# Mutating a minibinder against a putative transcriptional regulator from Eubacteriales

Target sequence: MNIPIKNNIQKLRESRGLIQEDLAEALGVTRTYLSKLENQRFSPGPGLMQKVCLFFGKELGEVFYIAGGDGSGS

Starting binder sequence: DEDIREFEKAIKEFEAKAKANADDSESAIYFRDTLQYLKDLFDLYKRLKAAGKPEYAKEIEKTKRDIEFLIRLLRA

Modelled complex:
């Protein structure tokens, strides 16, 4: 059950002038984990989504998107 | 409120589903963790609305949208 949740974390991080190491430390994850998340490689759990939203002061739907996953052509 | 009743009904549905599938699979744990987050937001939503302060109006709307996001996630 892998619901594709996309995110715009990279854009938000860069707009704040942060490198990946800075954000990863703030979220309590490795830089490699954050890189995979920013590159849409997996769907984050609810705890990580909460931490990200608290850090940026954003709503779930401003950072994360539930893809409508009925993709016909891939 | 109608939204409070709607959210209570959805949460009761999810609680019944979680109870029917109470195992230690990854998907069941994810469902229960997400449901707990939804319940926490709903408690906050109720407290903010009960306070009745106009300065909370934006936070109330933000909390409502997060509740709706999690309901969509749990229904997917």
């Amino acid at each position: 059950m892998n619901i594709p949740i996309k995110n715009n974390i990279q854009k938000l991080r860069e707009s704040r002038g942060l490198i990946q190491e800075d954000l990863a430390e703030a979220l309590g994850v490795t830089r490699t984990y954050l890189s995979k998340l920013e590159n849409q490689r997996f769907s984050p759990g609810p705890g990580l989504m909460q931490k990200v939203c608290l850090f940026f002061g954003k709503e779930l739907g401003e950072v994360f998107y539930i893809a409508g996953g009925d993709g016909s052509g891939s | 409120d109608e939204d409070i009743r709607e959210f209570e009904k959805a949460i009761k549905e999810f609680e019944a589903k979680a109870k029917a599938n109470a195992d230690d699979s990854e998907s069941a744990i994810y469902f229960r963790d997400t449901l707990q987050y939804l319940k926490d937001l709903f408690d906050l939503y109720k407290r903010l609305k009960a306070a009745g302060k106009p300065e909370y109006a934006k936070e109330i709307e933000k909390t409502k949208r997060d509740i709706e996001f999690l309901i969509r996630l749990l229904r997917a």

The target was a putative transcriptional regulator from Eubacteriales, or possibly one domain of it. The 76-residue minibinder met it with two helices. Binder helix 2 lay against the target's Gly45, Pro46, Gln50 and Leu60. Helix 3 covered a largely hydrophobic target patch formed by Leu60, Gly61, Ile3 and the strand residues Ile5, Phe64 and Ile66, with the acidic Glu59 in a neighbouring loop.

All structures and binding outcomes here were computed, and none was measured. Each variant was made from the best design so far, called the reference, and compared with it.

## D23G and A76Q

D23G with A76Q gave a better predicted binder. At the binder's C-terminus, Ala76 had touched only the target's Ile3, whereas the longer Gln76 also reached Ile66. Binder position 23, in a loop, made no lasting target contact as either Asp or Gly. Wider coverage of the hydrophobic patch was a plausible cause, although glycine may also have eased the loop. Both mutations were carried forward.

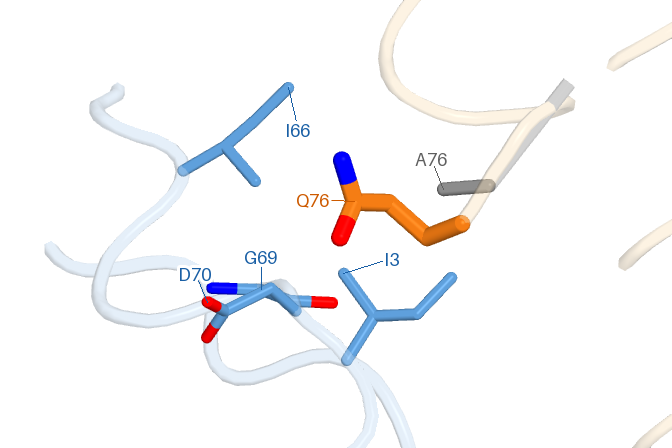
A76Q, with the old side chain in gray, the new one in orange, and target residues including Ile3 and Ile66 in blue. Dashes in these pictures mark polar contacts in a single prediction; only those that persist from model to model count as bonds in the text.

## L70M and L73M

With L70M and L73M, the binder was predicted to rank far below the reference. In helix 3, Leu70 had rested on the target's Leu60, and Leu73 on its Ile3, Ile5 and Ile66. The variant could not be placed reliably on the target. Methionine is hydrophobic but more flexible than leucine, so the pair may have offered a less well-defined surface. Neither mutation was kept.

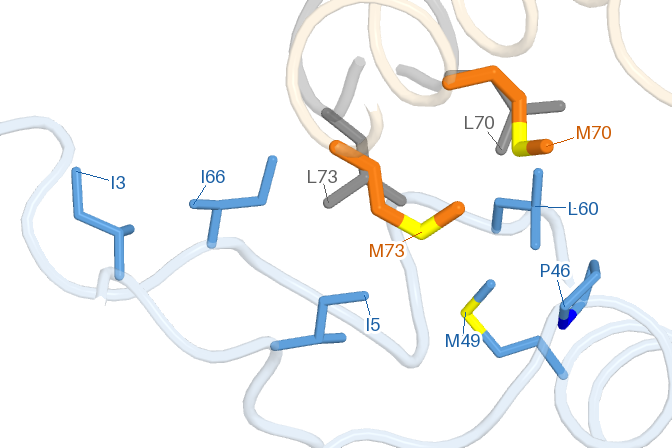
L70M and L73M beside the target's Ile3, Ile5, Leu60 and Ile66.

## T34I and K62S

In silico, the T34I/K62S variant's affinity improved over the reference. In helix 2, Ile34 kept threonine's contact with the target's Pro46, now with a fully nonpolar side chain suited to the proline ring. In helix 3, Lys62 had only leaned on the target's Glu59, while Ser62 also formed a hydrogen bond with it.

Elsewhere, binder Phe69 gained contact with the target's Ile5 and Tyr65, and binder Tyr30 left Pro46. Either mutation could have supplied the gain, and both entered the reference.

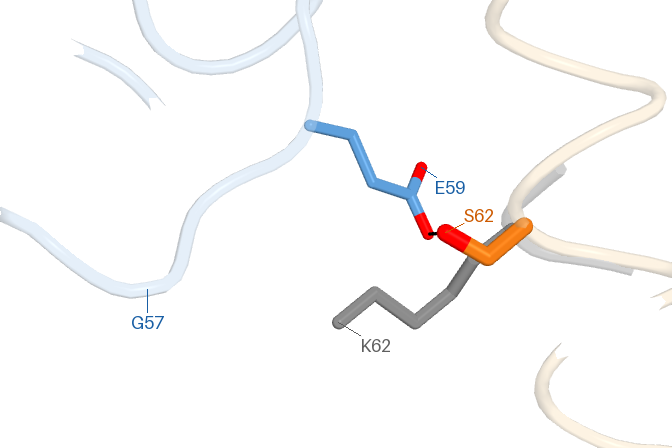
K62S with the target's Gly57 and Glu59.

## K17I and L73A

The K17I/L73A variant's predicted affinity rose above that of the reference. Position 17, in binder helix 1, only grazed the target's Met1 before and after. Ala73 still touched the target's Ile5 and Ile66 but gave up Ile3, which binder Phe31 now contacted. The smaller side chain may have let helix 2 settle against the target's N-terminal segment, though its effect was not separated from that of K17I. This variant became the reference.

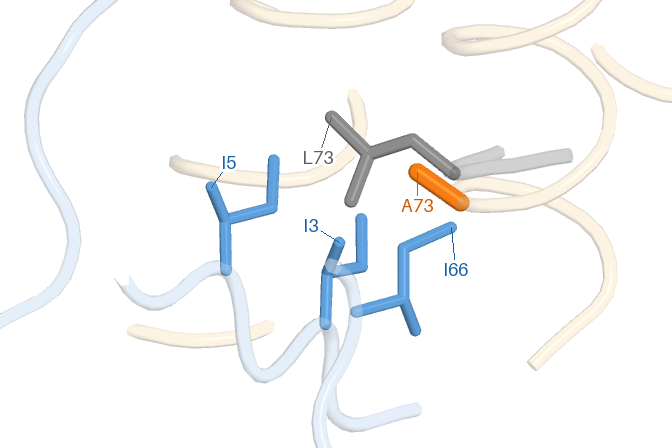
L73A among the target's Ile3, Ile5 and Ile66.

## S62Y and R72L

The takeaway for S62Y with R72L was that modelled binding deteriorated sharply. Tyr62 lay against the target's Glu59 without the hydrogen bond that serine had made. Further along helix 3, Leu72 packed against the target's Ile66, which Arg72 had only brushed. The added hydrophobic contact apparently could not offset the loss of the hydrogen bond or of the arginine. The variant was dropped.

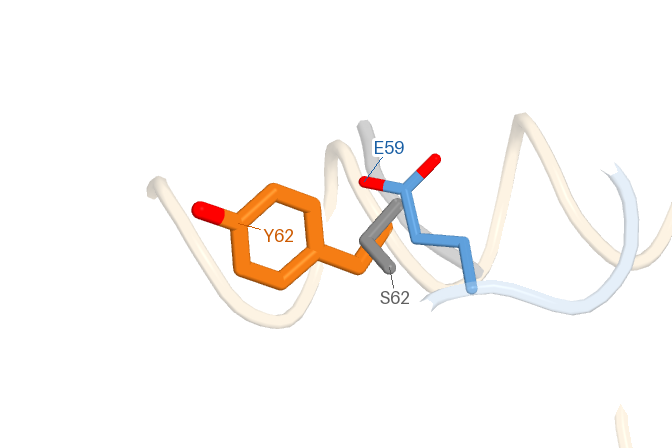
S62Y next to the target's Glu59.

## S62K and A73L

Engineered into the reference, S62K and A73L loosened predicted binding. Both restored starting residues. Lys62 lost the hydrogen bond to the target's Glu59, and Leu73 regained the target's Ile3 while binder Phe31 lost it. This supported the idea that Leu73 and Phe31 competed for Ile3, without showing which reversion cost more. Ser62 and Ala73 stayed.

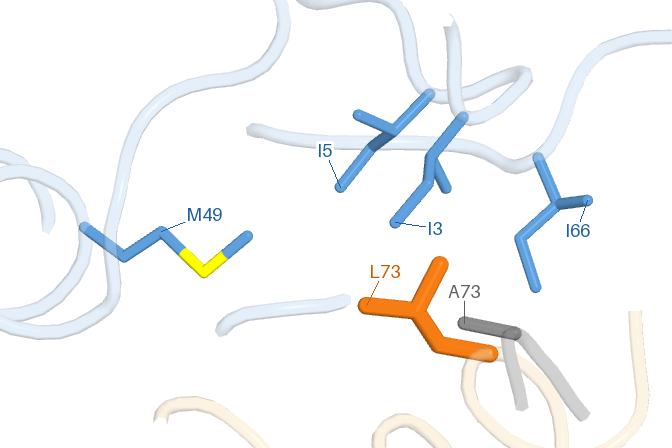
A73L with the target's Ile3, Ile5, Met49 and Ile66.

## R65S and A73V

R65S with A73V gave a much worse predicted binder. In helix 3, Ser65 replaced arginine's salt bridge to the target's Glu59 with a hydrogen bond. Val73 touched the same target residues as alanine, Ile5 and Ile66, but the surrounding packing shifted. Binder Phe31 lost the target's Ile3 and binder Phe69 lost Ile66, while binder Tyr30 gained Ile5.

Binder Asp66 no longer sat close to the like-charged Glu59, yet the missing salt bridge, the branched valine or both seemed to outweigh that relief. Neither mutation was retained.

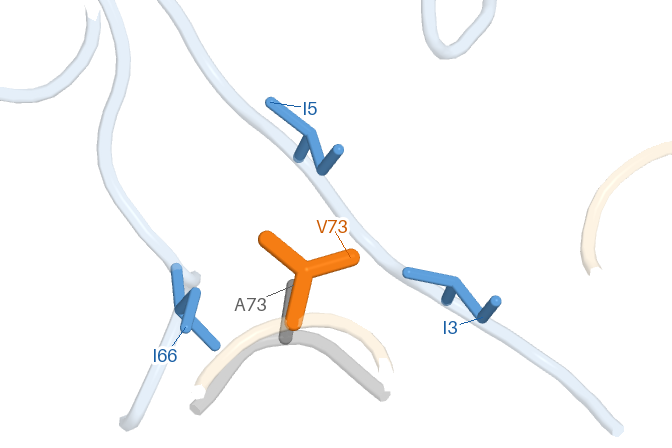
A73V beside the target's Ile3, Ile5 and Ile66.

## I17L and F69R

With I17L and F69R, the binder ranked far below the reference in predicted binding, and no dependable complex emerged. Ile17 had scarcely reached the target's Met1, whereas Phe69, in helix 3, had spanned its Leu60, Gly61, Phe64, Tyr65 and Ile66. Putting a charge into that nonpolar patch was the likelier source of damage. The reference was unchanged.

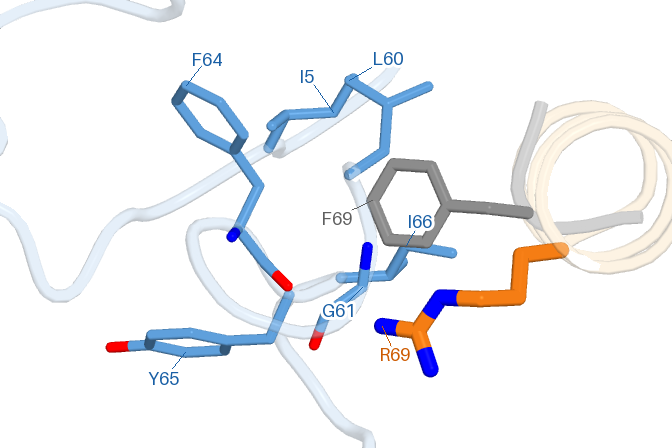
F69R laid onto the reference pose, with the target's Leu60, Gly61, Phe64, Tyr65 and Ile66.

## F69K and Q76I

In silico, the F69K/Q76I variant's affinity declined steeply relative to the reference. Its position on the target was too uncertain to read new contacts. In the reference, Gln76 by now lay on the target's Pro4 and Ile66, which should be reasonable partners for isoleucine. Suspicion fell more on Lys69, which replaced a broad aromatic face with a flexible, charged chain. Both mutations were discarded.

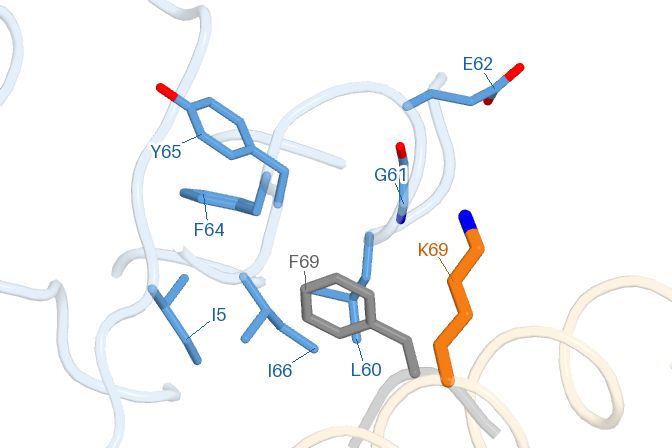
F69K superimposed on the reference pose, near the target's Leu60, Phe64, Tyr65 and Ile66.

## I17Y and R72I

The I17Y/R72I variant's expected affinity sank below that of the reference. Both mutations turned glancing contacts into real packing, Tyr17 on the target's Met1 and Ile72 on its Ile66. The contacts therefore did not explain the loss, and the variant was set aside.

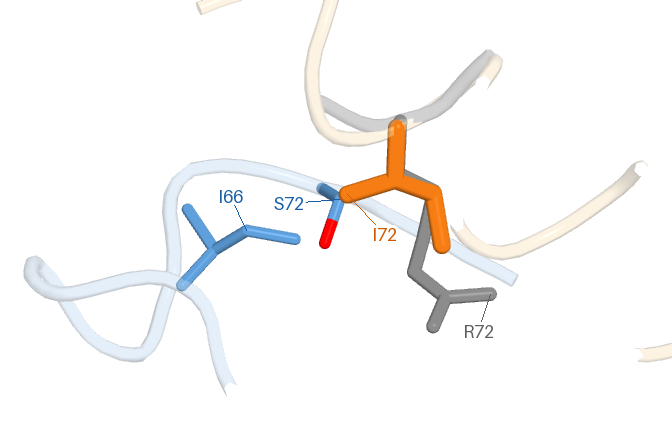
R72I with the target's Ile66 and Ser72.

## Y37W and D66E

For Y37W with D66E, the takeaway was a large deterioration in computed binding. In helix 2, Trp37 kept tyrosine's contacts with the target's Pro46, Gln50 and Leu60 and added Met49. In helix 3, Asp66 had packed against the target's Leu60 and hydrogen-bonded to its backbone, but Glu66 hardly touched it. Binder Ser62 and Ala73 also lost their packing on the target's Glu59 and Ile66, respectively.

Glutamate may have been too long for the backbone hydrogen bond, or the larger indole may have wedged the surfaces apart. Neither mutation was kept.

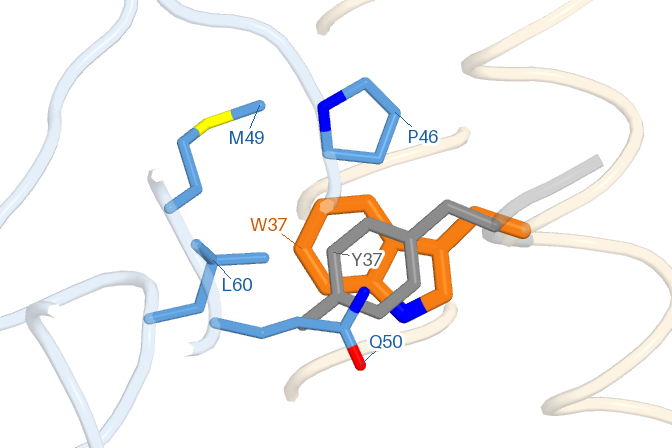
Y37W against the target's Pro46, Met49, Gln50 and Leu60.

## F31M and Y37I

Built into the reference, F31M and Y37I greatly loosened predicted binding. No trustworthy bound arrangement was found. Helix 2 had lost two aromatic rings: Phe31, which had covered the target's Met1 and Ile3, and Tyr37, which had bridged its Pro46, Gln50 and Leu60. Both replacements were hydrophobic, suggesting that shape and reach mattered at one or both positions. The reference stood.

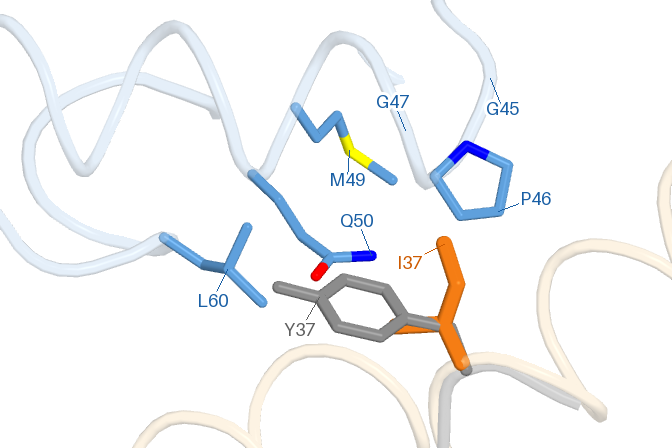
Y37I laid onto the reference pose, with the target's Pro46, Met49, Gln50 and Leu60.

## R65H and Q76I

R65H with Q76I gave a worse predicted binder. His65 touched the target's Glu59 and hydrogen-bonded to it, but the salt bridge was gone. Ile76 kept glutamine's contacts with the target's Pro4 and Ile66, while binder Phe31 slipped off Ile3. As with Ser65, a largely neutral side chain appeared to be a poor substitute for arginine, although Q76I may have contributed. The variant was not carried forward.

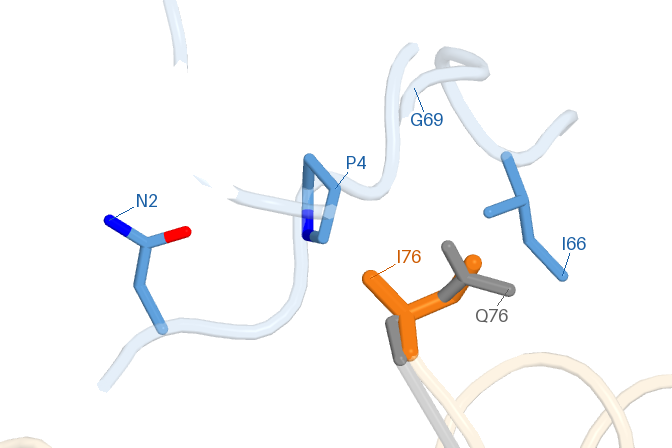
Q76I near the target's Asn2, Pro4 and Ile66.

## D33F and I34F

With D33F and I34F, the binder was expected to rank far below the reference. Asp33 and Ile34, neighbours in helix 2, had both rested on the target's Pro46, and the variant had no convincing placement. Two phenyl rings may have been too bulky for such a close approach to the proline. Both mutations were rejected.

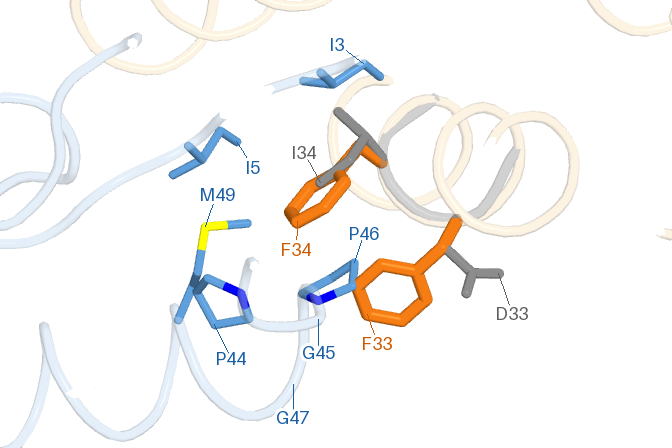
D33F and I34F overlaid on the reference pose, around the target's Pro44, Gly45, Pro46 and Met49.

## Y30N and F31D

In silico, the Y30N/F31D variant's affinity fell far short of the reference's. Binder Tyr30 had by this stage been lying on the target's Ile3, Ser43 and Pro44, with a hydrogen bond to the Pro44 backbone. Asn30 merely skimmed the target's Pro46, and Asp31 held no stable contact where Phe31 had covered Met1 and Ile3.

Binder Tyr37 also lost the target's Gln50 and Leu60, and binder Ala73 lost Ile66. The aromatic pair thus seemed to help seat the whole binder, which short polar side chains could not do. The reference kept both rings.

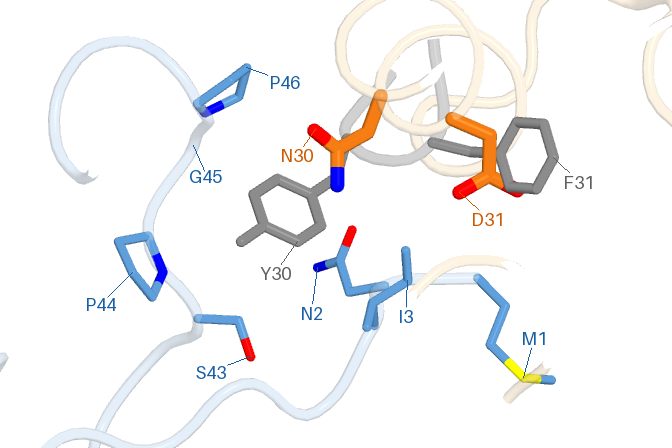
Y30N and F31D with the target's Met1, Ile3, Ser43, Pro44 and Pro46.

## F69R and L70R

The F69R/L70R variant's modelled affinity sank far below that of the reference, and its binding mode was unresolved. Binder Phe69 and Leu70 had both packed against the target's Leu60. Burying two adjacent positive charges there would probably have carried a heavy desolvation cost. The variant was dropped.

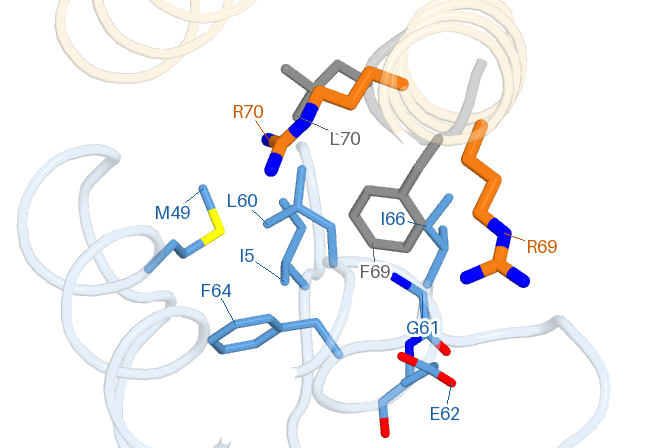
F69R and L70R laid onto the reference pose, beside the target's Met49, Leu60, Phe64 and Ile66.

## S62E and F69L

The takeaway for S62E with F69L was that predicted binding deteriorated severely. No reliable complex was available to inspect. Glu62 put a negative charge where serine had hydrogen-bonded to the target's acidic Glu59, and Leu69 offered less surface than phenylalanine to the patch around the target's Phe64. Repulsion, incomplete packing or both could have been responsible. Neither mutation was adopted.

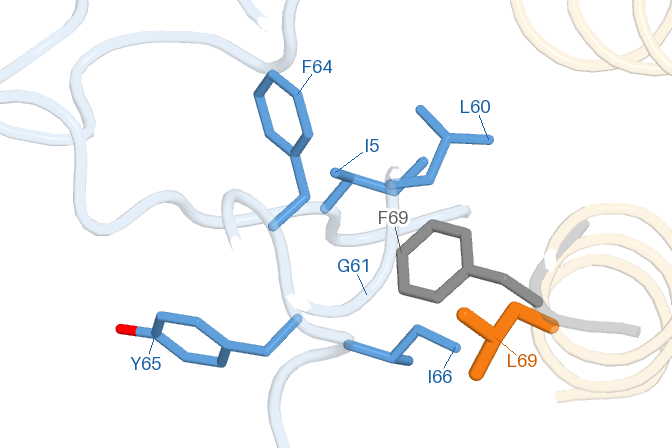
F69L superimposed on the reference pose, among the target's Leu60, Phe64, Tyr65 and Ile66.

## R72D and L74E

Introduced into the reference, R72D and L74E loosened computed binding by a wide margin. Asp72 packed against the target's Ile66, which arginine had only grazed, and Glu74 touched its Ile3 as lightly as leucine had. Binder Phe31 lost Ile3. These small shifts did not account for so large a loss, though two new acids in helix 3 may have been poorly suited to the rim of a hydrophobic patch. The reference was retained.

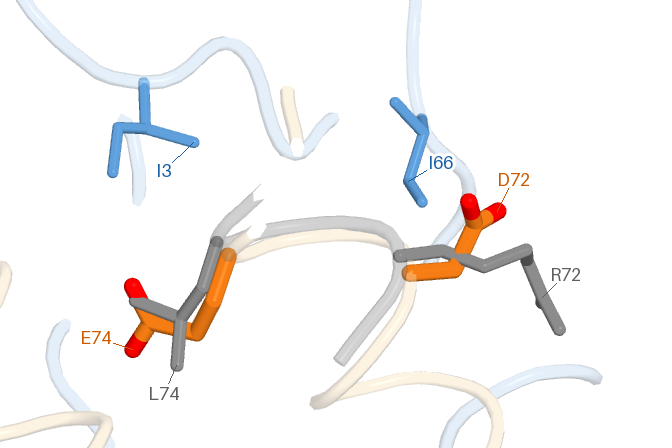
R72D and L74E with the target's Ile3 and Ile66.

## The resulting design

The best design overall was the K17I/L73A variant, which also carried D23G, T34I, K62S and A76Q. It was predicted to bind far better than the starting design, and its interface was modelled with confidence.

Final binder sequence: DEDIREFEKAIKEFEAIAKANAGDSESAIYFRDILQYLKDLFDLYKRLKAAGKPEYAKEIESTKRDIEFLIRALRQ

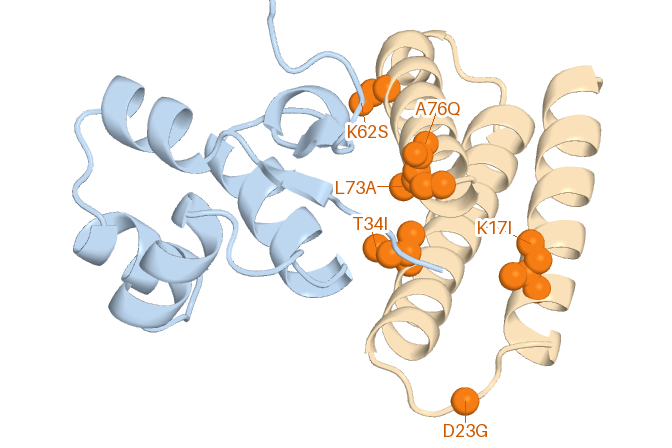
The whole final complex, with the target in pale blue, the binder in pale orange and side chains that differ from the start as orange spheres.

## What this target wants from a binder

Mutations were always made in pairs, so preferences at single positions remain inferences. On binder helix 3, the predictions favored Phe69 across the target's patch from Leu60 to Ile66, with Leu70 beside it and a small Ala73 over the target's Ile5 and Ile66. At the binder's C-terminus, Gln76 extended the interface to the target's Pro4 and Ile66.

On helix 2, they favored aromatic Tyr30 and Phe31 around the target's Ile3, modestly sized Asp33 and Ile34 on its Pro46, and Tyr37 reaching its Gln50 and Leu60. The target's Glu59 was best served by a hydrogen bond from binder Ser62 and a salt bridge from Arg65. Binder Asp66 held the target's Leu60 backbone despite the nearby like charge.

The predictions disfavored variants that put charges at binder positions 69 and 70, acids at 62, 72 and 74, bulky rings at 33 and 34, or larger side chains at 73. Variants lacking Arg65 or the helix 2 aromatics also lost ground, and extra hydrophobic packing at positions 17 and 72 brought no predicted gain. The favored binder combined closely fitting aromatic contacts with precise polar partners for the target's Glu59 and Leu60 backbone.